# Recognition of an IPExxxVDY family protein by a helical minibinder

The target, an IPExxxVDY family protein: MTPAFPLFCLHKVKEPYVYLVEEAQDLSHYTLAGYYNSQRHPELYFDATGRKFGCKLKLKRSFGKWQKLVSYFYWGRISVESHWYSIGLYSLAELKEQVALCIVADDDILTQFIEAEHLLSLVEQARHFEDLYMVLSGAIYNSEDDDSIEI

The starting minibinder, of 81 residues: MEGYVERFERDAFEAAREEYQRNGGSLSRRSMRRIVLKQAQHFAFEAAYVAGSPAEWRRFKRLIRQATRALMRLVRRLFVR

Predicted complex (target, then binder):
């Protein structure tokens, strides 16, 4: 069973945070630290059809010596596979609440181009998954084609 | 920490350059923005696992934001018409 993309990926490893996953390729590469630590603090994935998923990452290949090399010299990324498992269903209200917590906690990425209070208002107004996804996608990617002030 | 942000810059620049080449030497401003900010989002997300504290994670996010602005200016100058 695999989720229906796009996804909201949520974690609270340090603080609440939401990551938008447009396609499976977006989850195909991690740093070694990211790979190992995600196994201890799994994320929740909210799919387009109201289902919640967990994801277990698997290495595409063994890398004992590679692991040391990557850790020692650089933030190299490794290829992983996503192995999904169902956790159940969610309501739009639940997702909105979690996204709102992420906006309040964020100081630079979600609110880079839009004020937190304005973004929270747009989240409140979203009527379904697609609305909510477009609201966050617009905030993150600065969907307005104007960077005269943002540069 | 600086190495992490430097890796973000390299990966994001490479992604933009690859798209430029794939399009026969063309990259729209919208495509450039989407490519760079998508990388920034992922690196900020993963930084939660790399950072040792909430304060360090917020600093990673700030550094990524700063690097994003500089990188977008460079990519725009080099690849965007």
């Amino acid at each position: 069973m695999t989720p229906a993309f796009p996804l909201f990926c949520l974690h609270k490893v340090k603080e609440p945070y939401v990551y938008l996953v447009e396609e499976a390729q977006d989850l195909s590469h991690y740093t070694l630290a990211g790979y190992y630590n995600s196994q201890r603090h799994p994320e929740l994935y909210f799919d387009a059809t109201g289902r919640k998923f967990g994801c277990k990452l698997k290495l595409k290949r063994s890398f004992g010596k590679w692991q040391k090399l990557v850790s020692y010299f650089y933030w190299g990324r490794i290829s992983v596979e996503s192995h999904w498992y169902s956790i159940g269903l969610y309501s739009l209200a639940e997702l909105k609440e979690q996204v709102a917590l992420c906006i309040v906690a964020d100081d630079d990425i979600l609110t880079q181009f839009i004020e937190a209070e304005h973004l929270l208002s747009l989240v409140e107004q979203a009527r379904h998954f697609e609305d909510l996804y477009m609201v966050l996608s617009g905030a993150i990617y600065n969907s307005e084609d104007d960077d005269s002030i943002e540069i | 920490m600086e190495g992490y942000v430097e890796r973000f810059e390299r990966d994001a620049f490479e992604a933009a350059r690859e798209e430029y080449q794939r399009n026969g030497g063309s990259l729209s401003r919208r495509s450039m923005r989407r490519i760079v900010l998508k990388q920034a989002q992922h690196f900020a997300f993963e930084a939660a696992y790399v950072a040792g504290s909430p304060a360090e994670w917020r600093r990673f996010k700030r550094l990524i934001r700063q690097a994003t602005r500089a990188l977008m200016r460079l990519v725009r100058r080099l690849f965007v018409r």

The site combined an aromatic patch around target Tyr17, Tyr19 and Tyr30 with acidic stretches near Glu22 and Asp106 to Asp108. The binder's second helix lay across the aromatic patch, its first reached target Trp75, and its third presented basic side chains to acidic loops.

All structures and outcomes here are computed predictions, with no measurements behind them. Each trial modified the baseline, the best design up to that point.

## 1. Glu46 to Tyr and Arg62 to His

Set against the baseline, the variant with Glu46 to Tyr and Arg62 to His was predicted to be a far weaker binder. Glu46, in helix 2, had hydrogen-bonded to target Thr31 and formed a salt bridge with target Arg77, while Arg62, in helix 3, had rested on target Asp108. The variant could not be placed reliably. Loss of the carboxylate was a plausible cause, though not an isolated one.

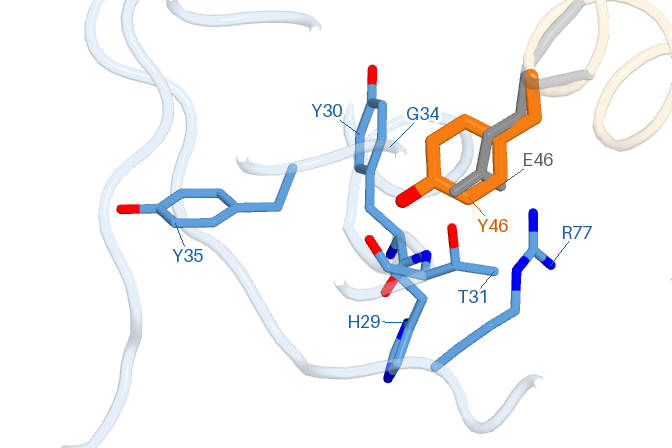
Glu46 to Tyr near target Tyr30, Thr31 and Arg77, with the old side chain gray, the new one orange and target residues blue. The close-ups each come from a single predicted structure, whose polar contacts are dashed; the description keeps to bonds found in a majority of the models.

## 2. Gly3 to Lys and Tyr4 to Ile

The computed outcome of Gly3 to Lys and Tyr4 to Ile was a loss of binding. Both new side chains in helix 1 touched target Trp75, as Tyr4 had. An aromatic ring may have suited that indole better, although binder Lys38 also lost its salt bridge to target Glu23.

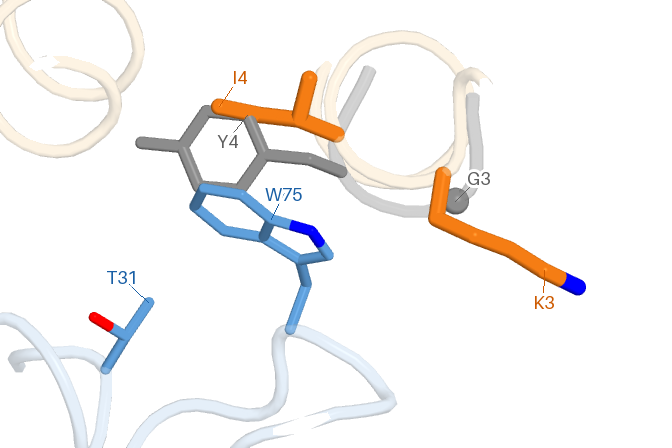
Gly3 to Lys and Tyr4 to Ile, with target Thr31 and Trp75.

## 3. Ala44 to Asp and Glu46 to Lys

The predicted consequence of Ala44 to Asp and Glu46 to Lys was greatly weakened binding. No dependable binding geometry emerged. Either change in helix 2 could have been responsible: one put a charge where alanine had met the nonpolar target Ile109, and the other reversed the charge facing target Arg77.

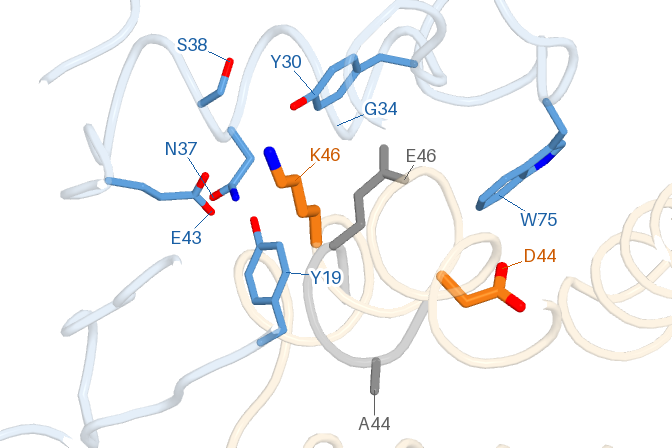
Ala44 to Asp and Glu46 to Lys, with target Tyr19, Tyr30, Glu43 and Trp75.

## 4. His42 to Arg

The binder was modified through His42 to Arg, and its predicted affinity rose. In helix 2, histidine had hydrogen-bonded to target Tyr19, Arg77 and the His29 backbone. Arginine still lay against Tyr19 and bonded to His29, but also reached the backbone of target Asp26. Its longer reach toward backbone carbonyls apparently outweighed the nearby positive charge of Arg77. The substitution was carried forward.

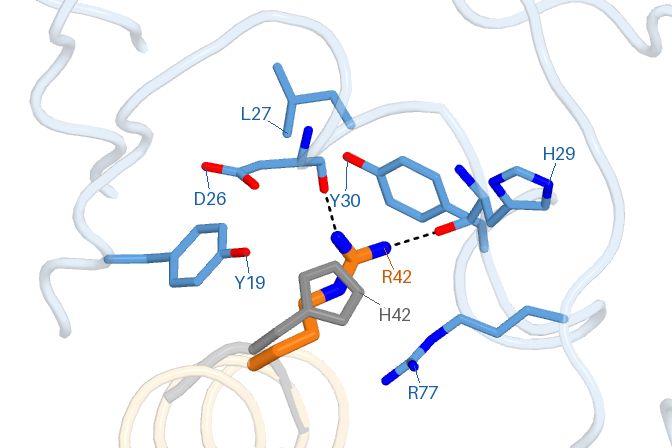
His42 to Arg, with target Tyr19, Asp26, His29 and Arg77.

## 5. Phe45 to Leu

The Phe45 to Leu variant was modelled as a far worse binder than the baseline. The ring had projected from helix 2 among target Cys9, His11, Tyr17, Tyr19 and Glu43. Leucine no longer reached Cys9 or Glu43, suggesting that hydrophobicity without the ring's size and shape was insufficient.

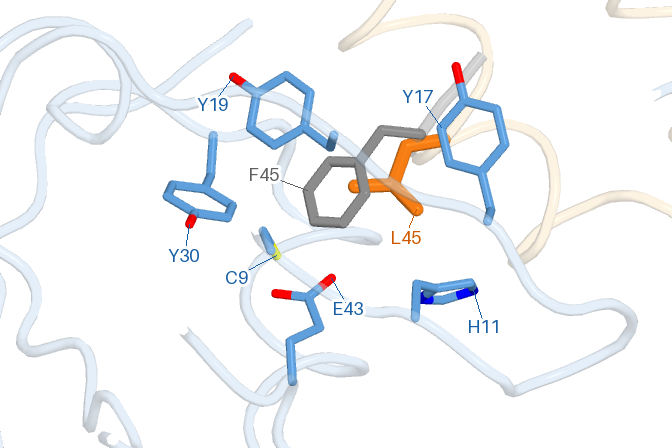
Phe45 to Leu, with target Cys9, His11, Tyr17, Tyr19 and Glu43.

## 6. Arg42 to His and Met72 to Glu

The variant with Arg42 to His and Met72 to Glu, set against the baseline, was a weaker binder in the prediction. Histidine gave up the bonds to the target backbone at Asp26 and His29, consistent with trial 4. Met72, in helix 3, had only grazed target Phe113, and glutamate found no lasting partner, so the reversion seemed the likelier cause.

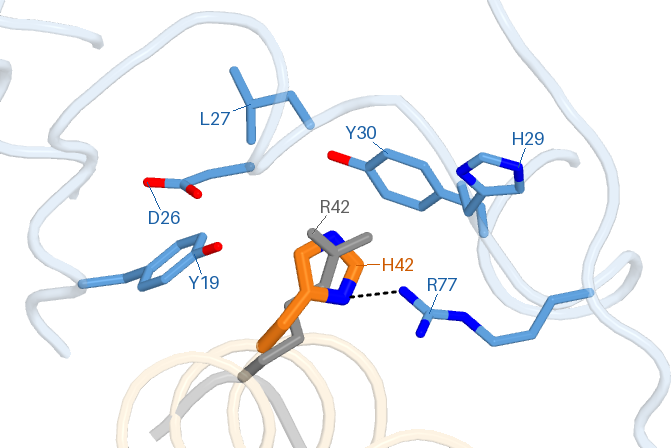
Arg42 to His, with target Tyr19, Asp26, His29 and Arg77.

## 7. Arg7 to Gln and Arg76 to Met

For engagement of the target, the predicted outcome of Arg7 to Gln and Arg76 to Met was a loss. Gln7, in helix 1, stayed against target Trp75 but lacked arginine's hydrogen bond to the backbone of target Tyr74. Binder position 76, in helix 3, made no persistent contact before or after.

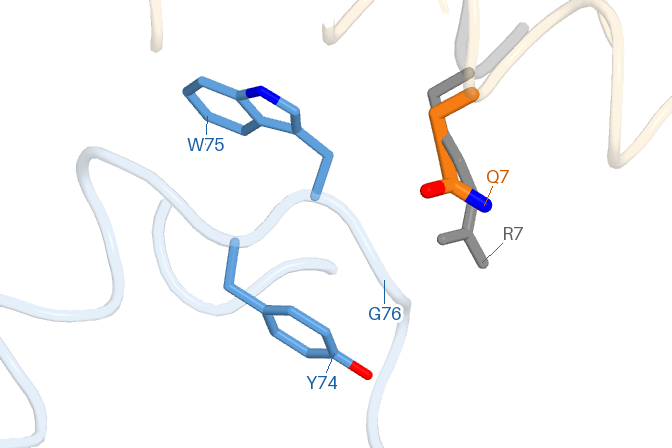
Arg7 to Gln, with target Tyr74, Trp75 and Gly76.

## 8. Ala44 to Pro

Ala44 to Pro had the computed consequence of much weaker binding. Alanine had sat against target Ile109, whereas the variant had no trustworthy placement. Proline lacks the amide hydrogen that a helix relies on and may have distorted helix 2 beside binder Phe45.

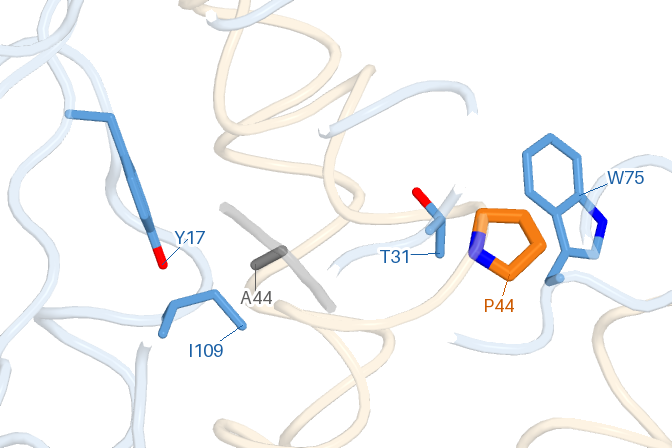
Ala44 to Pro, with target Tyr17 and Ile109.

## 9. Ile35 to Val

The binder was altered through Ile35 to Val, and its predicted affinity held roughly steady. Neither side chain at this helix 2 position engaged the target consistently, which probably explained the tolerance. The baseline kept isoleucine.

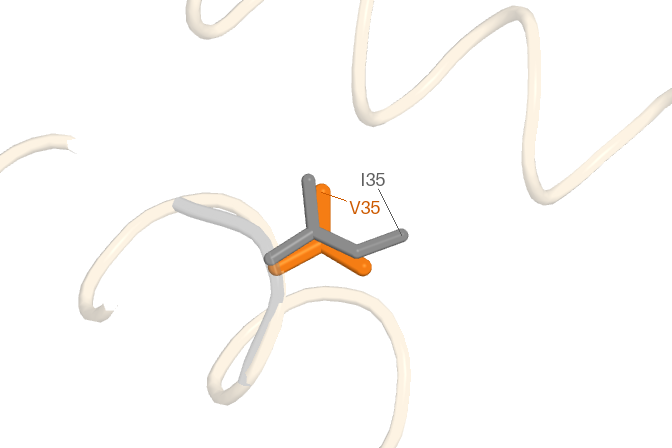
Ile35 to Val, with no target residue near enough to be drawn.

## 10. Phe45 to Gln

The Phe45 to Gln variant was expected to be a far worse binder than the baseline. Glutamine still touched target Tyr17 and Tyr19 and hydrogen-bonded to target Glu43, but lost target Cys9 and His11. The polar bond seemed a poor exchange for aromatic packing.

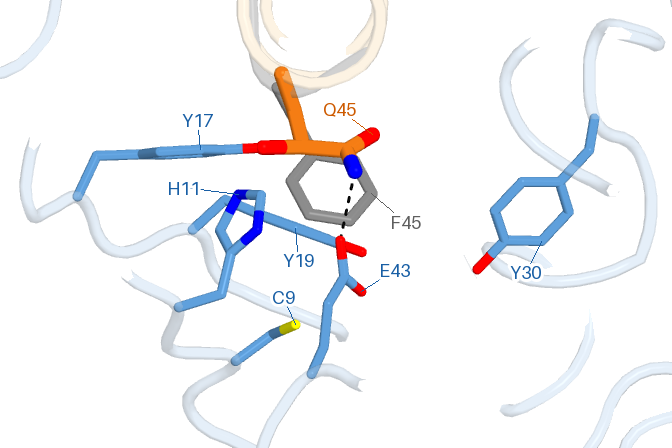
Phe45 to Gln, with target Cys9, His11, Tyr17, Tyr19 and Glu43.

## 11. Arg34 to Asn and Phe45 to Val

Set against the baseline, the variant with Arg34 to Asn and Phe45 to Val was computed to be a far weaker binder. Its position on the target was uncertain. Arg34, in helix 2, had paired with target Glu22 and leaned on target Tyr141. Asparagine lacked that charge, and valine was probably too short to replace the ring, but their effects could not be separated.

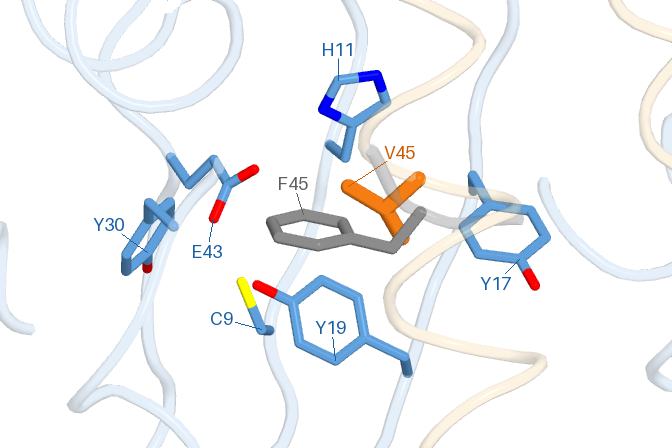
Phe45 to Val, with target Cys9, His11, Tyr17 and Tyr19.

## 12. Tyr49 to Arg and Arg73 to Gly

The modelled outcome of Tyr49 to Arg and Arg73 to Gly was a large loss of binding. Tyr49, late in helix 2, had fitted against target Val13, Gly34, Asn37 and Ser38 while hydrogen-bonding to target Glu43. Arginine formed a salt bridge with Glu43 but exchanged Val13 and Ser38 for target Tyr30 and Tyr45. Fit may have mattered more than charge. Binder position 73 had no stable contact either way, although glycine could have loosened helix 3.

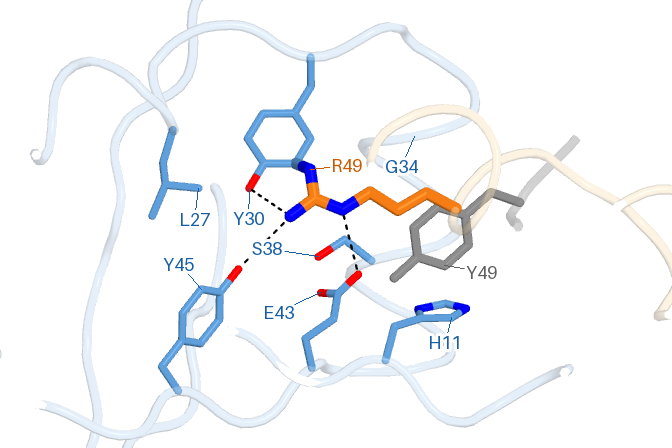
Tyr49 to Arg, with target Tyr30, Ser38, Glu43 and Tyr45.

## 13. Arg7 to Gln

The predicted consequence of Arg7 to Gln alone was weakened binding. Contact with target Trp75 again survived, while the bond to the target Tyr74 backbone disappeared. This substitution could therefore have accounted for the loss in trial 7.

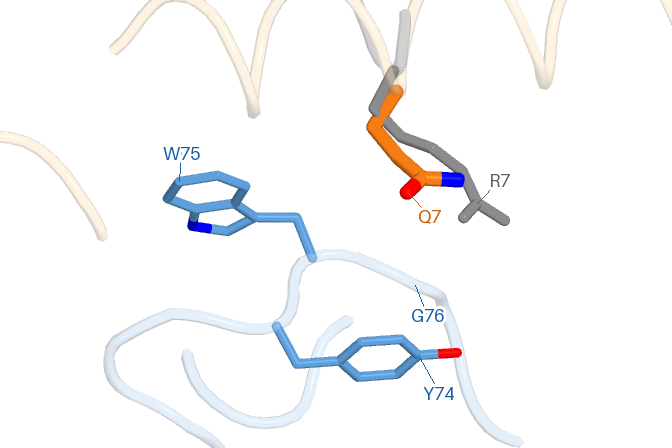
Arg7 to Gln beside target Tyr74, Trp75 and Gly76.

## 14. Val50 to Ile and Trp57 to Tyr

The binder was modified through Val50 to Ile and Trp57 to Tyr, and its predicted affinity rose sharply. Ile50, at the end of helix 2, met target Trp75 as valine had, with a larger nonpolar side chain. Tyr57, in helix 3, retained target His11, Lys14 and Glu15 but released target Tyr17, which now touched binder Ala44. Binder Phe45 and Tyr49 also regained target Tyr30 and the His41 backbone, respectively. The smaller ring may have let helix 2 seat better, though neither substitution was tested alone. Both were carried forward.

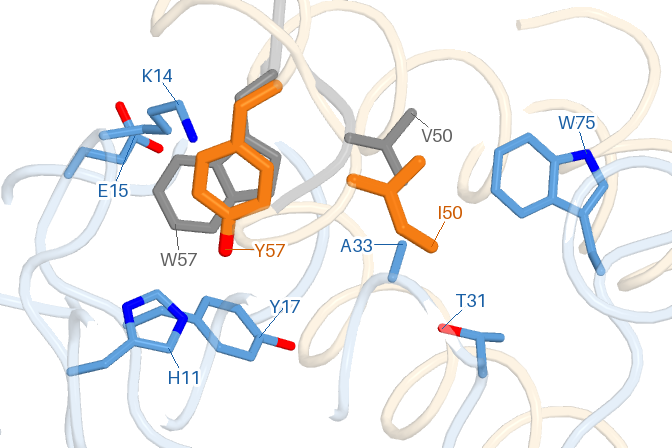
Val50 to Ile and Trp57 to Tyr, with target His11, Lys14, Glu15, Tyr17 and Trp75.

## 15. Arg29 to Gln and Phe45 to Gln

The variant with Arg29 to Gln and Phe45 to Gln was predicted to be a worse binder than the baseline. Binder position 29, early in helix 2, only brushed the target's C-terminal segment in either form. Gln45 again bonded to target Glu43 while losing target Cys9 and His11, and here Tyr30 too, which pointed to the missing ring.

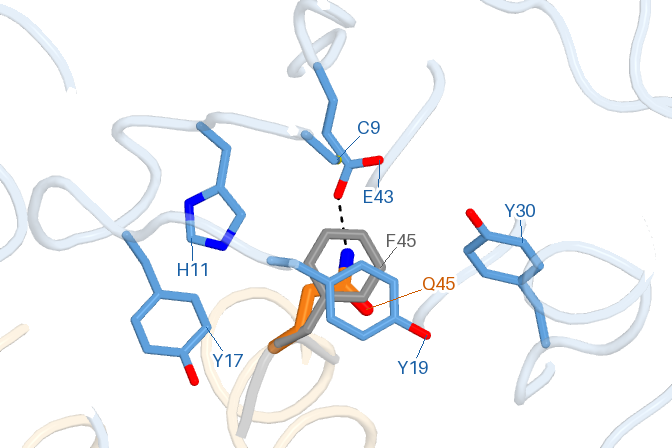
Phe45 to Gln, with target Cys9, His11, Tyr30 and Glu43.

## 16. Ser53 to Trp

The Ser53 to Trp variant, set against the baseline, was modelled as a far weaker binder. Serine, in the loop between helices 2 and 3, had made only glancing contact with target Lys14, and the variant gave no reliable complex. So slight a contact did not explain the loss; the bulky indole may have disturbed the turn.

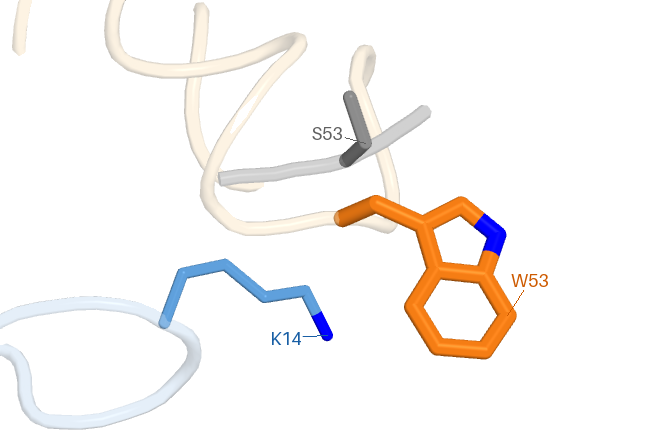
Ser53 to Trp, with target Lys14.

## 17. Arg7 to Asn and Asp11 to Glu

The computed outcome of Arg7 to Asn and Asp11 to Glu was a large loss of binding. In helix 1, Asn7 bonded to the target backbone at Trp75 instead of Tyr74, and Glu11 formed a salt bridge with target Arg77, which aspartate had scarcely reached. Binder Tyr57 and Ile64 lost target His11 and Ile109, respectively. These exchanges did not clearly explain the size of the loss.

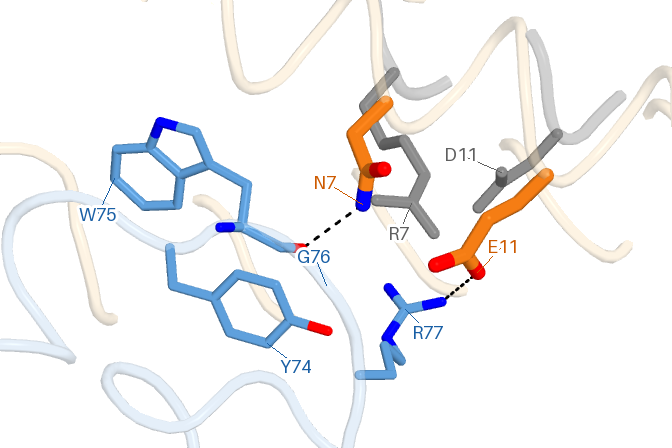
Arg7 to Asn and Asp11 to Glu, with target Tyr74, Trp75 and Arg77.

## The resulting design and the target's preferences

The best design overall: MEGYVERFERDAFEAAREEYQRNGGSLSRRSMRRIVLKQAQRFAFEAAYIAGSPAEYRRFKRLIRQATRALMRLVRRLFVR

It came from trial 14, carried His42 to Arg, Val50 to Ile and Trp57 to Tyr, and was predicted to bind far better than the starting design.

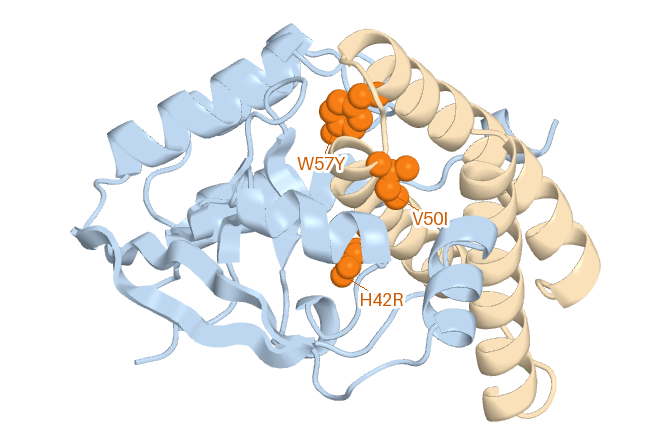
The final complex, with the target pale blue, the binder pale orange and the side chains that differ from the start as orange spheres.

The predictions favored an interface carried by binder helix 2. They preferred phenylalanine at position 45 against target His11 and Tyr19, and arginine at 42 to reach the target backbone. On evidence from paired substitutions, they also favored glutamate at 46 for target Thr31 and Arg77, tyrosine at 49 for packing and hydrogen bonding, and isoleucine at 50 together with tyrosine at 57.

On the flanks, the favored design held Tyr4 and Arg7 against target Trp75, and set basic residues at 34, 38, 58, 61 and 65 opposite target carboxylates, though most of those were never varied. The predictions argued against smaller, nonaromatic residues at binder position 45, proline at 44, tryptophan at 53 and shorter, neutral residues at 7. Variants that gained a salt bridge while giving up established packing or backbone bonds generally fared worse.